Designing a Minibinder Against a Viral A-Type Inclusion Protein

The surface our binder covers is almost entirely helical: a methionine-rich patch bordered by acidic and other polar side chains. It belongs to the viral A-type inclusion protein from Lewinellaceae, and the binder, a 63-residue miniprotein, lays two helices across it.

Target sequence: MKFLYLFSLMLLLTACGNAESDAADSAEERAVTAAQEAAYSSMMEGHDRVMDQMGQITQAQRTITEQLTTGGHGEDYRELLLAANEQLEDADDAMMAWMNGHRPLDELRANMKEEEIMNFIRERTRAIADVEADIKTSLANAEQILTNEDHEHMDGDDHNH

Starting binder sequence: SMEELEKRLEELDAELKAIFDAVAQVRKEGGDSKDAKEIVRALFWKYYDVIFAHRQTLKKILA

Here is the predicted structure of the unmutated complex.
Amino acid sequence: MKFLYLFSLMLLLTACGNAESDAADSAEERAVTAAQEAAYSSMMEGHDRVMDQMGQITQAQRTITEQLTTGGHGEDYRELLLAANEQLEDADDAMMAWMNGHRPLDELRANMKEEEIMNFIRERTRAIADVEADIKTSLANAEQILTNEDHEHMDGDDHNH
Amino acid sequence: SMEELEKRLEELDAELKAIFDAVAQVRKEGGDSKDAKEIVRALFWKYYDVIFAHRQTLKKILA
Repeated sequence: MKFLYLFSLMLLLTACGNAESDAADSAEERAVTAAQEAAYSSMMEGHDRVMDQMGQITQAQRTITEQLTTGGHGEDYRELLLAANEQLEDADDAMMAWMNGHRPLDELRANMKEEEIMNFIRERTRAIADVEADIKTSLANAEQILTNEDHEHMDGDDHNH
Repeated sequence: SMEELEKRLEELDAELKAIFDAVAQVRKEGGDSKDAKEIVRALFWKYYDVIFAHRQTLKKILA
């Protein structure tokens, strides 16, 4: 009887020591998990911001395509429209490539060590920022060229068509 | 024909607009909740299919 109580008390003391070590390990694991989730969330905020701009890409390409098919432009201006459309296409391609390389956080956790996960997320975050820069550059160029079209068509001051 | 391609493009533009309108609505209703983010990303996956078709249609028009 008394040995049973002593043995149970020793188990409780051991469990307490193990519980403190397990609690510290659990706190460290939760901190790493939280850091990964915050980094992944920040990366996905970049993705979402880029996605919000993709409607502008397609609208710009549609506007350029309509002008190319309507005609009435000089050869030099037509070349600028084609180049602007290609730049928009390349930016859209970069976004599609980024999405094709996307891996859910749970997949990363299943296949990578902690350092590898953080490195992957950092590289993906840099990549989506580069895509955003490409999109903004392509849209700015298209807007500038489309504004120049207005000047070219204003040589008669007669956009009453 | 060019008329068929332009009609296709208009249909794809309408699908893109509907997707972006749905994204805006989900964000307005659900904010930054996990469920809202999952729905928004599913809509962006759908957008990905539509934009691919839109790109192919534009390429045919410009060819």

Every structure and binding effect described here is computed, and none has been measured. Each round introduces one or two binder mutations into the current lead, which is at first the starting design, and is judged against that lead.

Round 1. What does M2R, at the start of the binder's first helix, do?

Result: Predicted binding is about the same. Neither methionine nor arginine keeps a lasting contact with the target, so the new charge presumably has little to act on. The lead stays.

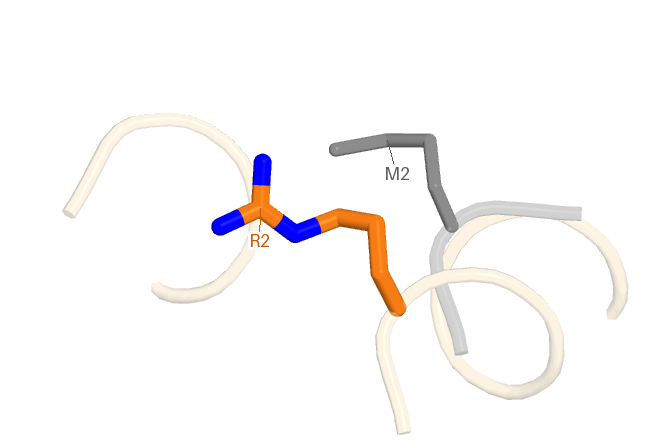
M2R, with the old side chain gray and the new one orange; target residues, blue in other close-ups, are too distant to appear. Only one of the repeated predictions is pictured each time, with dashes for its possible hydrogen bonds; only those that persist from model to model count as bonds in the text.

Round 2. How does the second helix take F44L+I51N?

Result: Predicted binding hardly moves, and the pair is not kept. At binder position 44, leucine retains phenylalanine's contact with target M51 but loses H47. At 51, isoleucine's packing against target T58 and M96 gives way to an asparagine hydrogen bond with target D92, which may offset the loss.

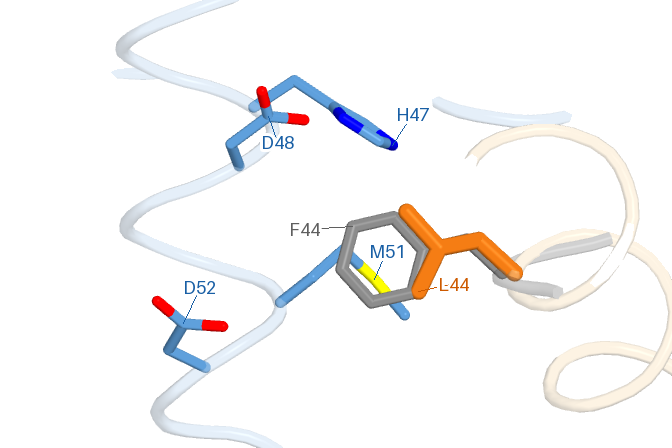
F44L beside target H47, D48, M51 and D52.

Round 3. Does the charge reversal E6K, early in the first helix, matter?

Result: Predicted binding is essentially unchanged, so E6 stays. Glutamate only grazes target T69, whereas lysine rests against it. This peripheral contact seems to be worth little.

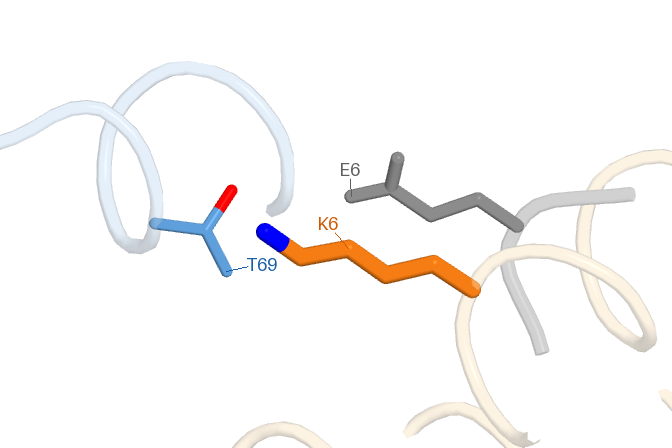
E6K near target T69.

Round 4. What follows from L62N, at the end of the second helix?

Result: Predicted binding is weaker, and leucine remains. It lies against target T65 and L68, while the asparagine variant cannot be placed reliably on the target. A polar amide is probably a poor substitute for leucine's hydrophobic surface.

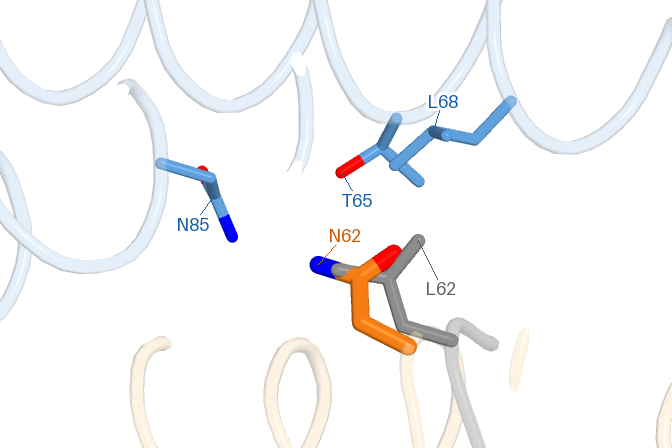
L62N with target T65, L68 and N85.

Round 5. What about R27Y+I61S, one mutation in each helix?

Result: The pair weakens predicted binding and is dropped. In the lead, R27 forms a salt bridge with target D52, and I61 touches target T65. Tyrosine removes the charge and serine removes nonpolar bulk, so either could be responsible. The variant's position is too uncertain to assign new contacts.

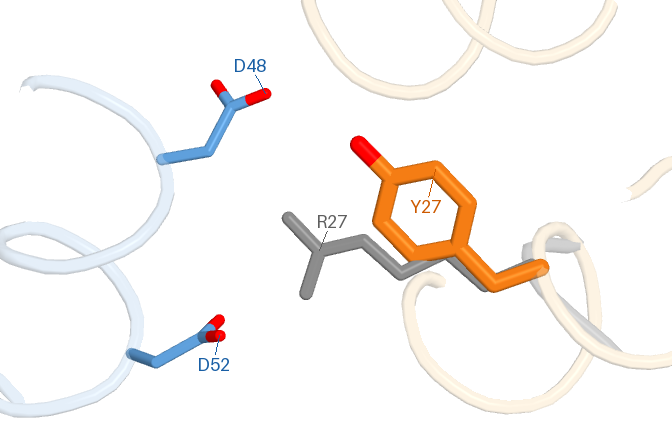
R27Y, laid onto the earlier design's pose, with target D48 and D52.

Round 6. What happens with R55H in the second helix?

Result: Predicted binding holds level, and the lead stands. Arginine forms salt bridges with target E89, D92 and D93. The shorter, mostly neutral histidine instead sits against D92 and hydrogen-bonds to it, suggesting that this acidic patch does not require a positive partner.

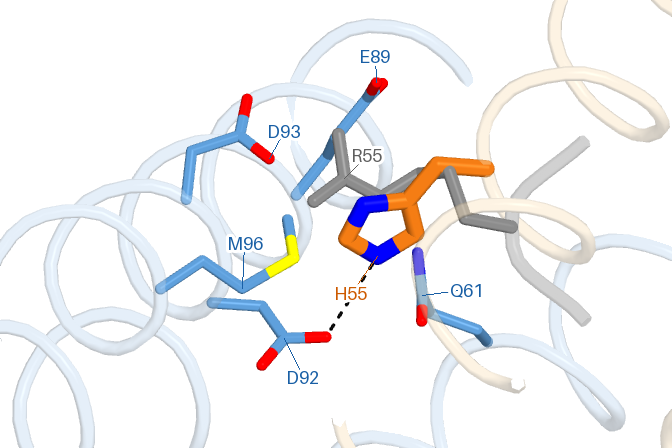
R55H among target Q61, E89, D92, D93 and M96.

Round 7. And a different ring at that position, R55Y?

Result: Predicted binding is much weaker, so arginine stays. Tyrosine cannot make arginine's salt bridges, and no dependable bound arrangement emerges. Since histidine is tolerated, lost charge is an unlikely explanation by itself; the larger rigid ring may fit poorly among the target's carboxylates.

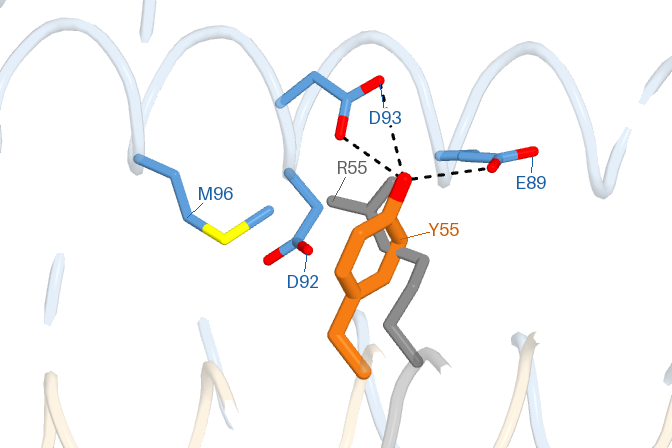
R55Y among target E89, D92, D93 and M96.

Round 8. How does L16K, midway along the first helix, fare?

Result: It gives weaker predicted binding and is set aside. Leucine rests on target T58, while the lysine variant has no clearly defined placement. A likely cost is taking a charged group out of water at a packed site.

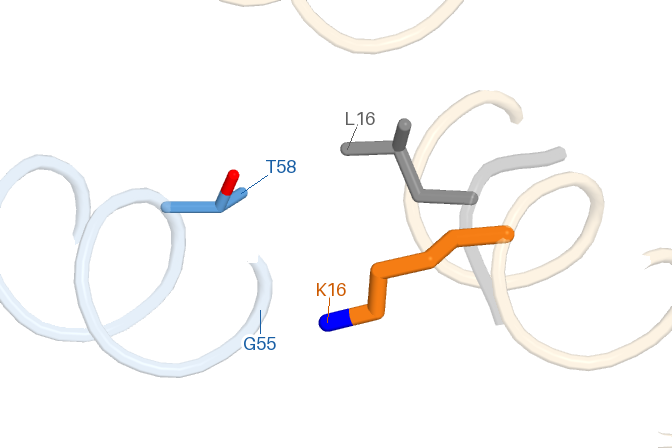
L16K facing target G55 and T58.

Round 9. What if F44L returns with a new partner in the second helix, as F44L+K59A?

Result: Predicted binding is weaker, and neither mutation is kept. In the lead, F44 contacts target H47 and M51, and K59 forms a salt bridge with target E89; the variant's contacts are uncertain. Because F44L is tolerated in round 2, suspicion falls on K59A, though it is never tested alone.

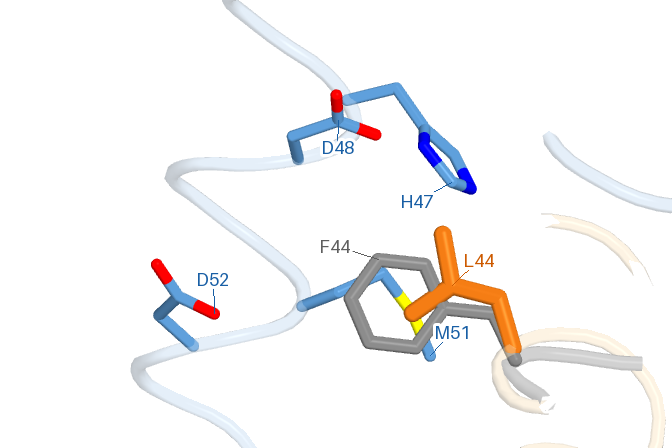
F44L, laid onto the earlier design's pose, with target H47, D48, M51 and D52.

Round 10. What comes of L9V+R55K, a conservative change in each helix?

Result: Predicted binding is stronger, and this variant becomes the current lead. Binder V9 settles against target R62, which leucine only brushed. K55 keeps arginine's salt bridges to target D92 and D93 and still touches E89, though without that salt bridge. A better fit at either site could explain the gain, so neither mutation takes sole credit.

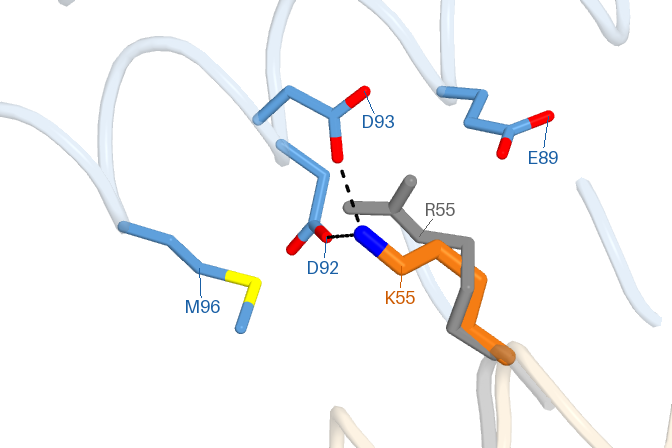
R55K with target E89, D92, D93 and M96.

Round 11. Does E6L, a hydrophobic replacement in the first helix, make a difference?

Result: There is no clear change in predicted binding, and E6 is retained. In this lead, neither glutamate nor leucine engages the target consistently, which fits a position on the fringe of the interface.

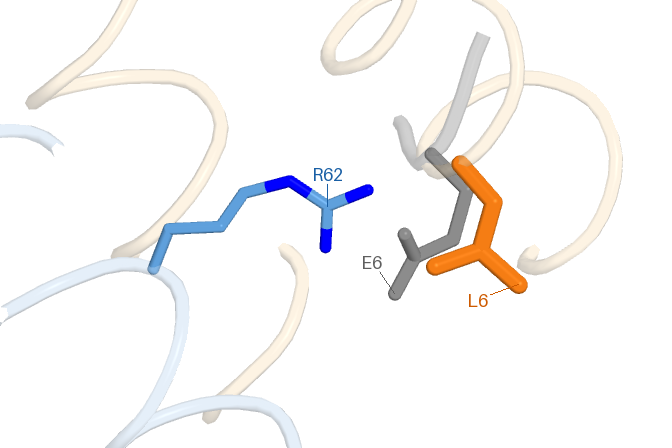
E6L with target R62.

Round 12. What does Y48K do in the middle of the second helix?

Result: Predicted binding is much stronger, and K48 joins the current lead. Like tyrosine, lysine lies against target M96 and M99 and hydrogen-bonds to N100; elsewhere, binder K59 gains packing against target E89. Such similar contacts do not explain so large a gain. Perhaps lysine's flexible carbon chain follows the methionines more easily while its charge suits the acidic surroundings.

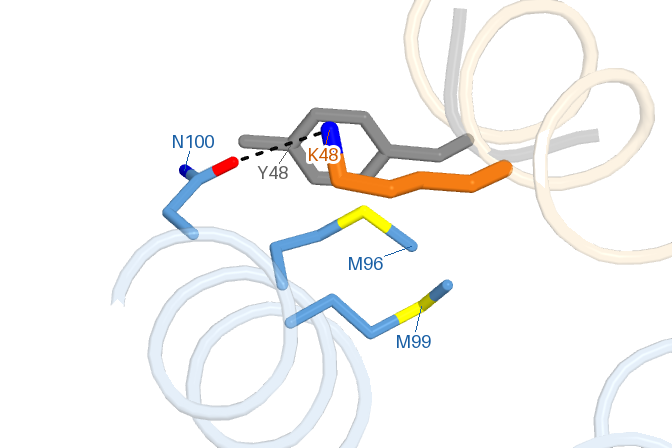
Y48K with target M96, M99 and N100.

Round 13. And Y47L, at the neighboring tyrosine?

Result: Again predicted binding is much stronger, and L47 is carried forward. Both side chains touch target M51, but tyrosine's hydrogen bond to the backbone of target G55 disappears. The contacts alone do not account for the improvement; the smaller leucine may let the helices seat more comfortably.

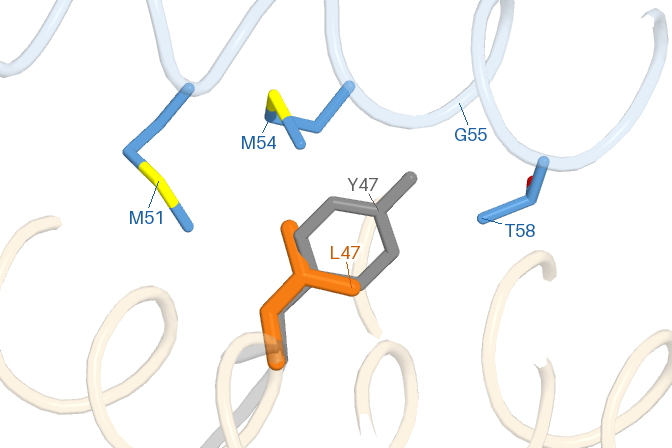
Y47L with target M51, M54, G55 and T58.

Round 14. What is the effect of V9L+L62Y, which enlarges a side chain in each helix?

Result: Predicted binding stays about level, so the lead is unchanged. L9 contacts target R62 as valine does. Y62 keeps target L68, exchanges T65 for L82 and hydrogen-bonds to target R78, while binder K59 loses its packing against target E89. Gains and losses may cancel.

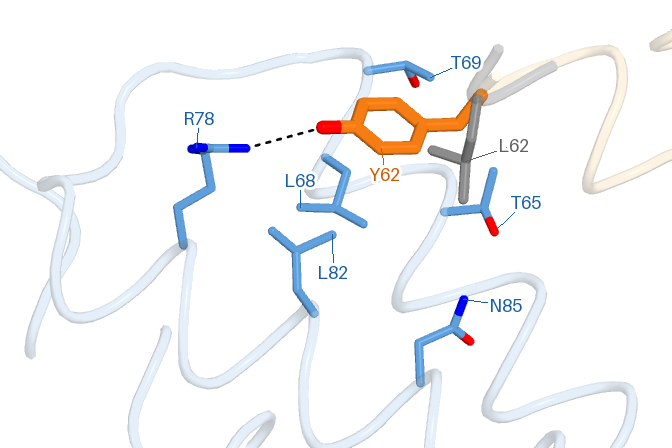
L62Y with target T65, L68, T69, R78, L82 and N85.

Round 15. What happens when K55E reverses a charge in the second helix?

Result: Predicted binding is about the same, and K55 stays. Glutamate gives up lysine's salt bridges and brings a negative charge close to target D92 and D93; binder K59 also loses its salt bridge to target E89. However, E55 still packs against target E89 and D92 and adds a hydrogen bond to Q61. Fit may matter more here than charge.

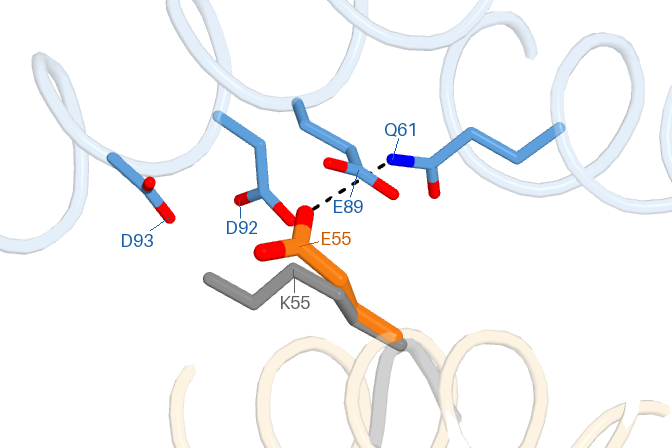
K55E with target Q61, E89, D92 and D93.

Round 16. Does moving a side-chain branch in the second helix, with I51L, change anything?

Result: Predicted binding is comparable, and isoleucine remains. Leucine preserves the contacts with target M54 and M96 but loses T58. The pliable methionines probably accommodate either shape.

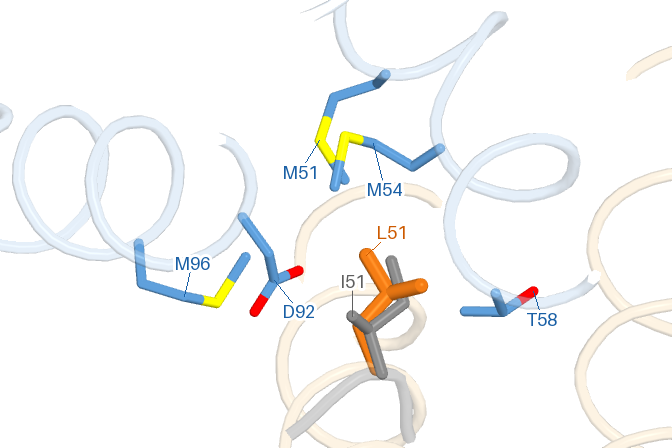
I51L with target M51, M54, T58, D92 and M96.

Round 17. What about V9W+K55S, adding bulk to the first helix and trimming the second?

Result: Predicted binding is weaker, and the pair is discarded. Tryptophan contacts target R62 as valine does, but serine only skims target E89 and D92 and lacks lysine's salt bridges. Binder L58 and I61 also lose their contacts with target R62 and T65, respectively. Serine may be too short, or tryptophan may push the binder outward; the pair cannot tell us which.

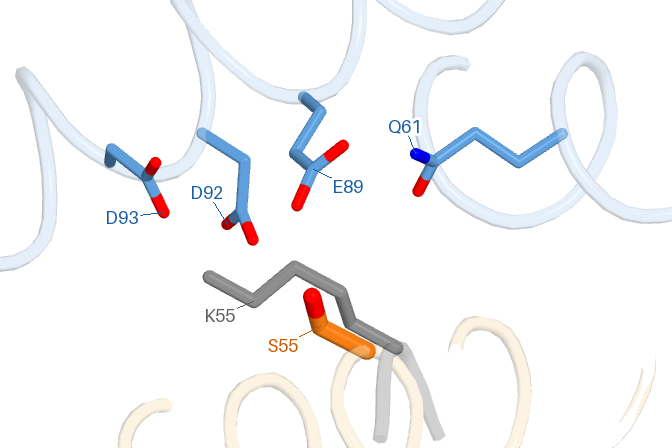
K55S with target Q61, E89, D92 and D93.

The best design overall is the lead from round 13, carrying L9V+Y47L+Y48K+R55K. Its predicted binding is much stronger than the starting design's, and its interface is modelled with confidence.

Final binder sequence: SMEELEKRVEELDAELKAIFDAVAQVRKEGGDSKDAKEIVRALFWKLKDVIFAHKQTLKKILA

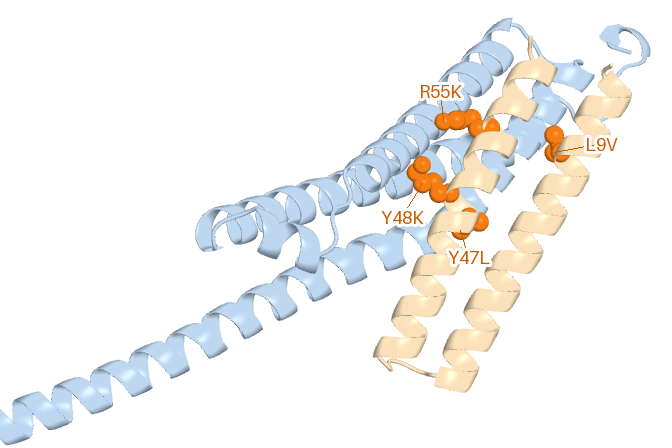
The final complex, with the target pale blue, the binder pale orange and the side chains that differ from the start as orange spheres.

So what does this target want from a binder? The predictions favor a hydrophobic center, with binder F44, L47 and I51 covering target M51, M54 and M96, and binder W45 against target M99 and H102. The clearest preferences are for leucine at 47 and lysine at 48, each over tyrosine. Binder L16, L58, I61 and L62 extend the nonpolar contact along the target helix from T58 to L68.

Around that center, the favored design pairs binder D13 with target R62, and binder R27, K37, R41 and K59 with target D52, E45, D48 and E89, respectively, though none of these pairs is tested alone. Binder position 55 appears to need a polar side chain that reaches the acidic patch without crowding it: lysine, adopted together with V9, serves, and histidine and glutamate are tolerated. The predictions argue against tyrosine at 55, lysine at 16 and asparagine at 62, and against the combinations R27Y+I61S, F44L+K59A and V9W+K55S.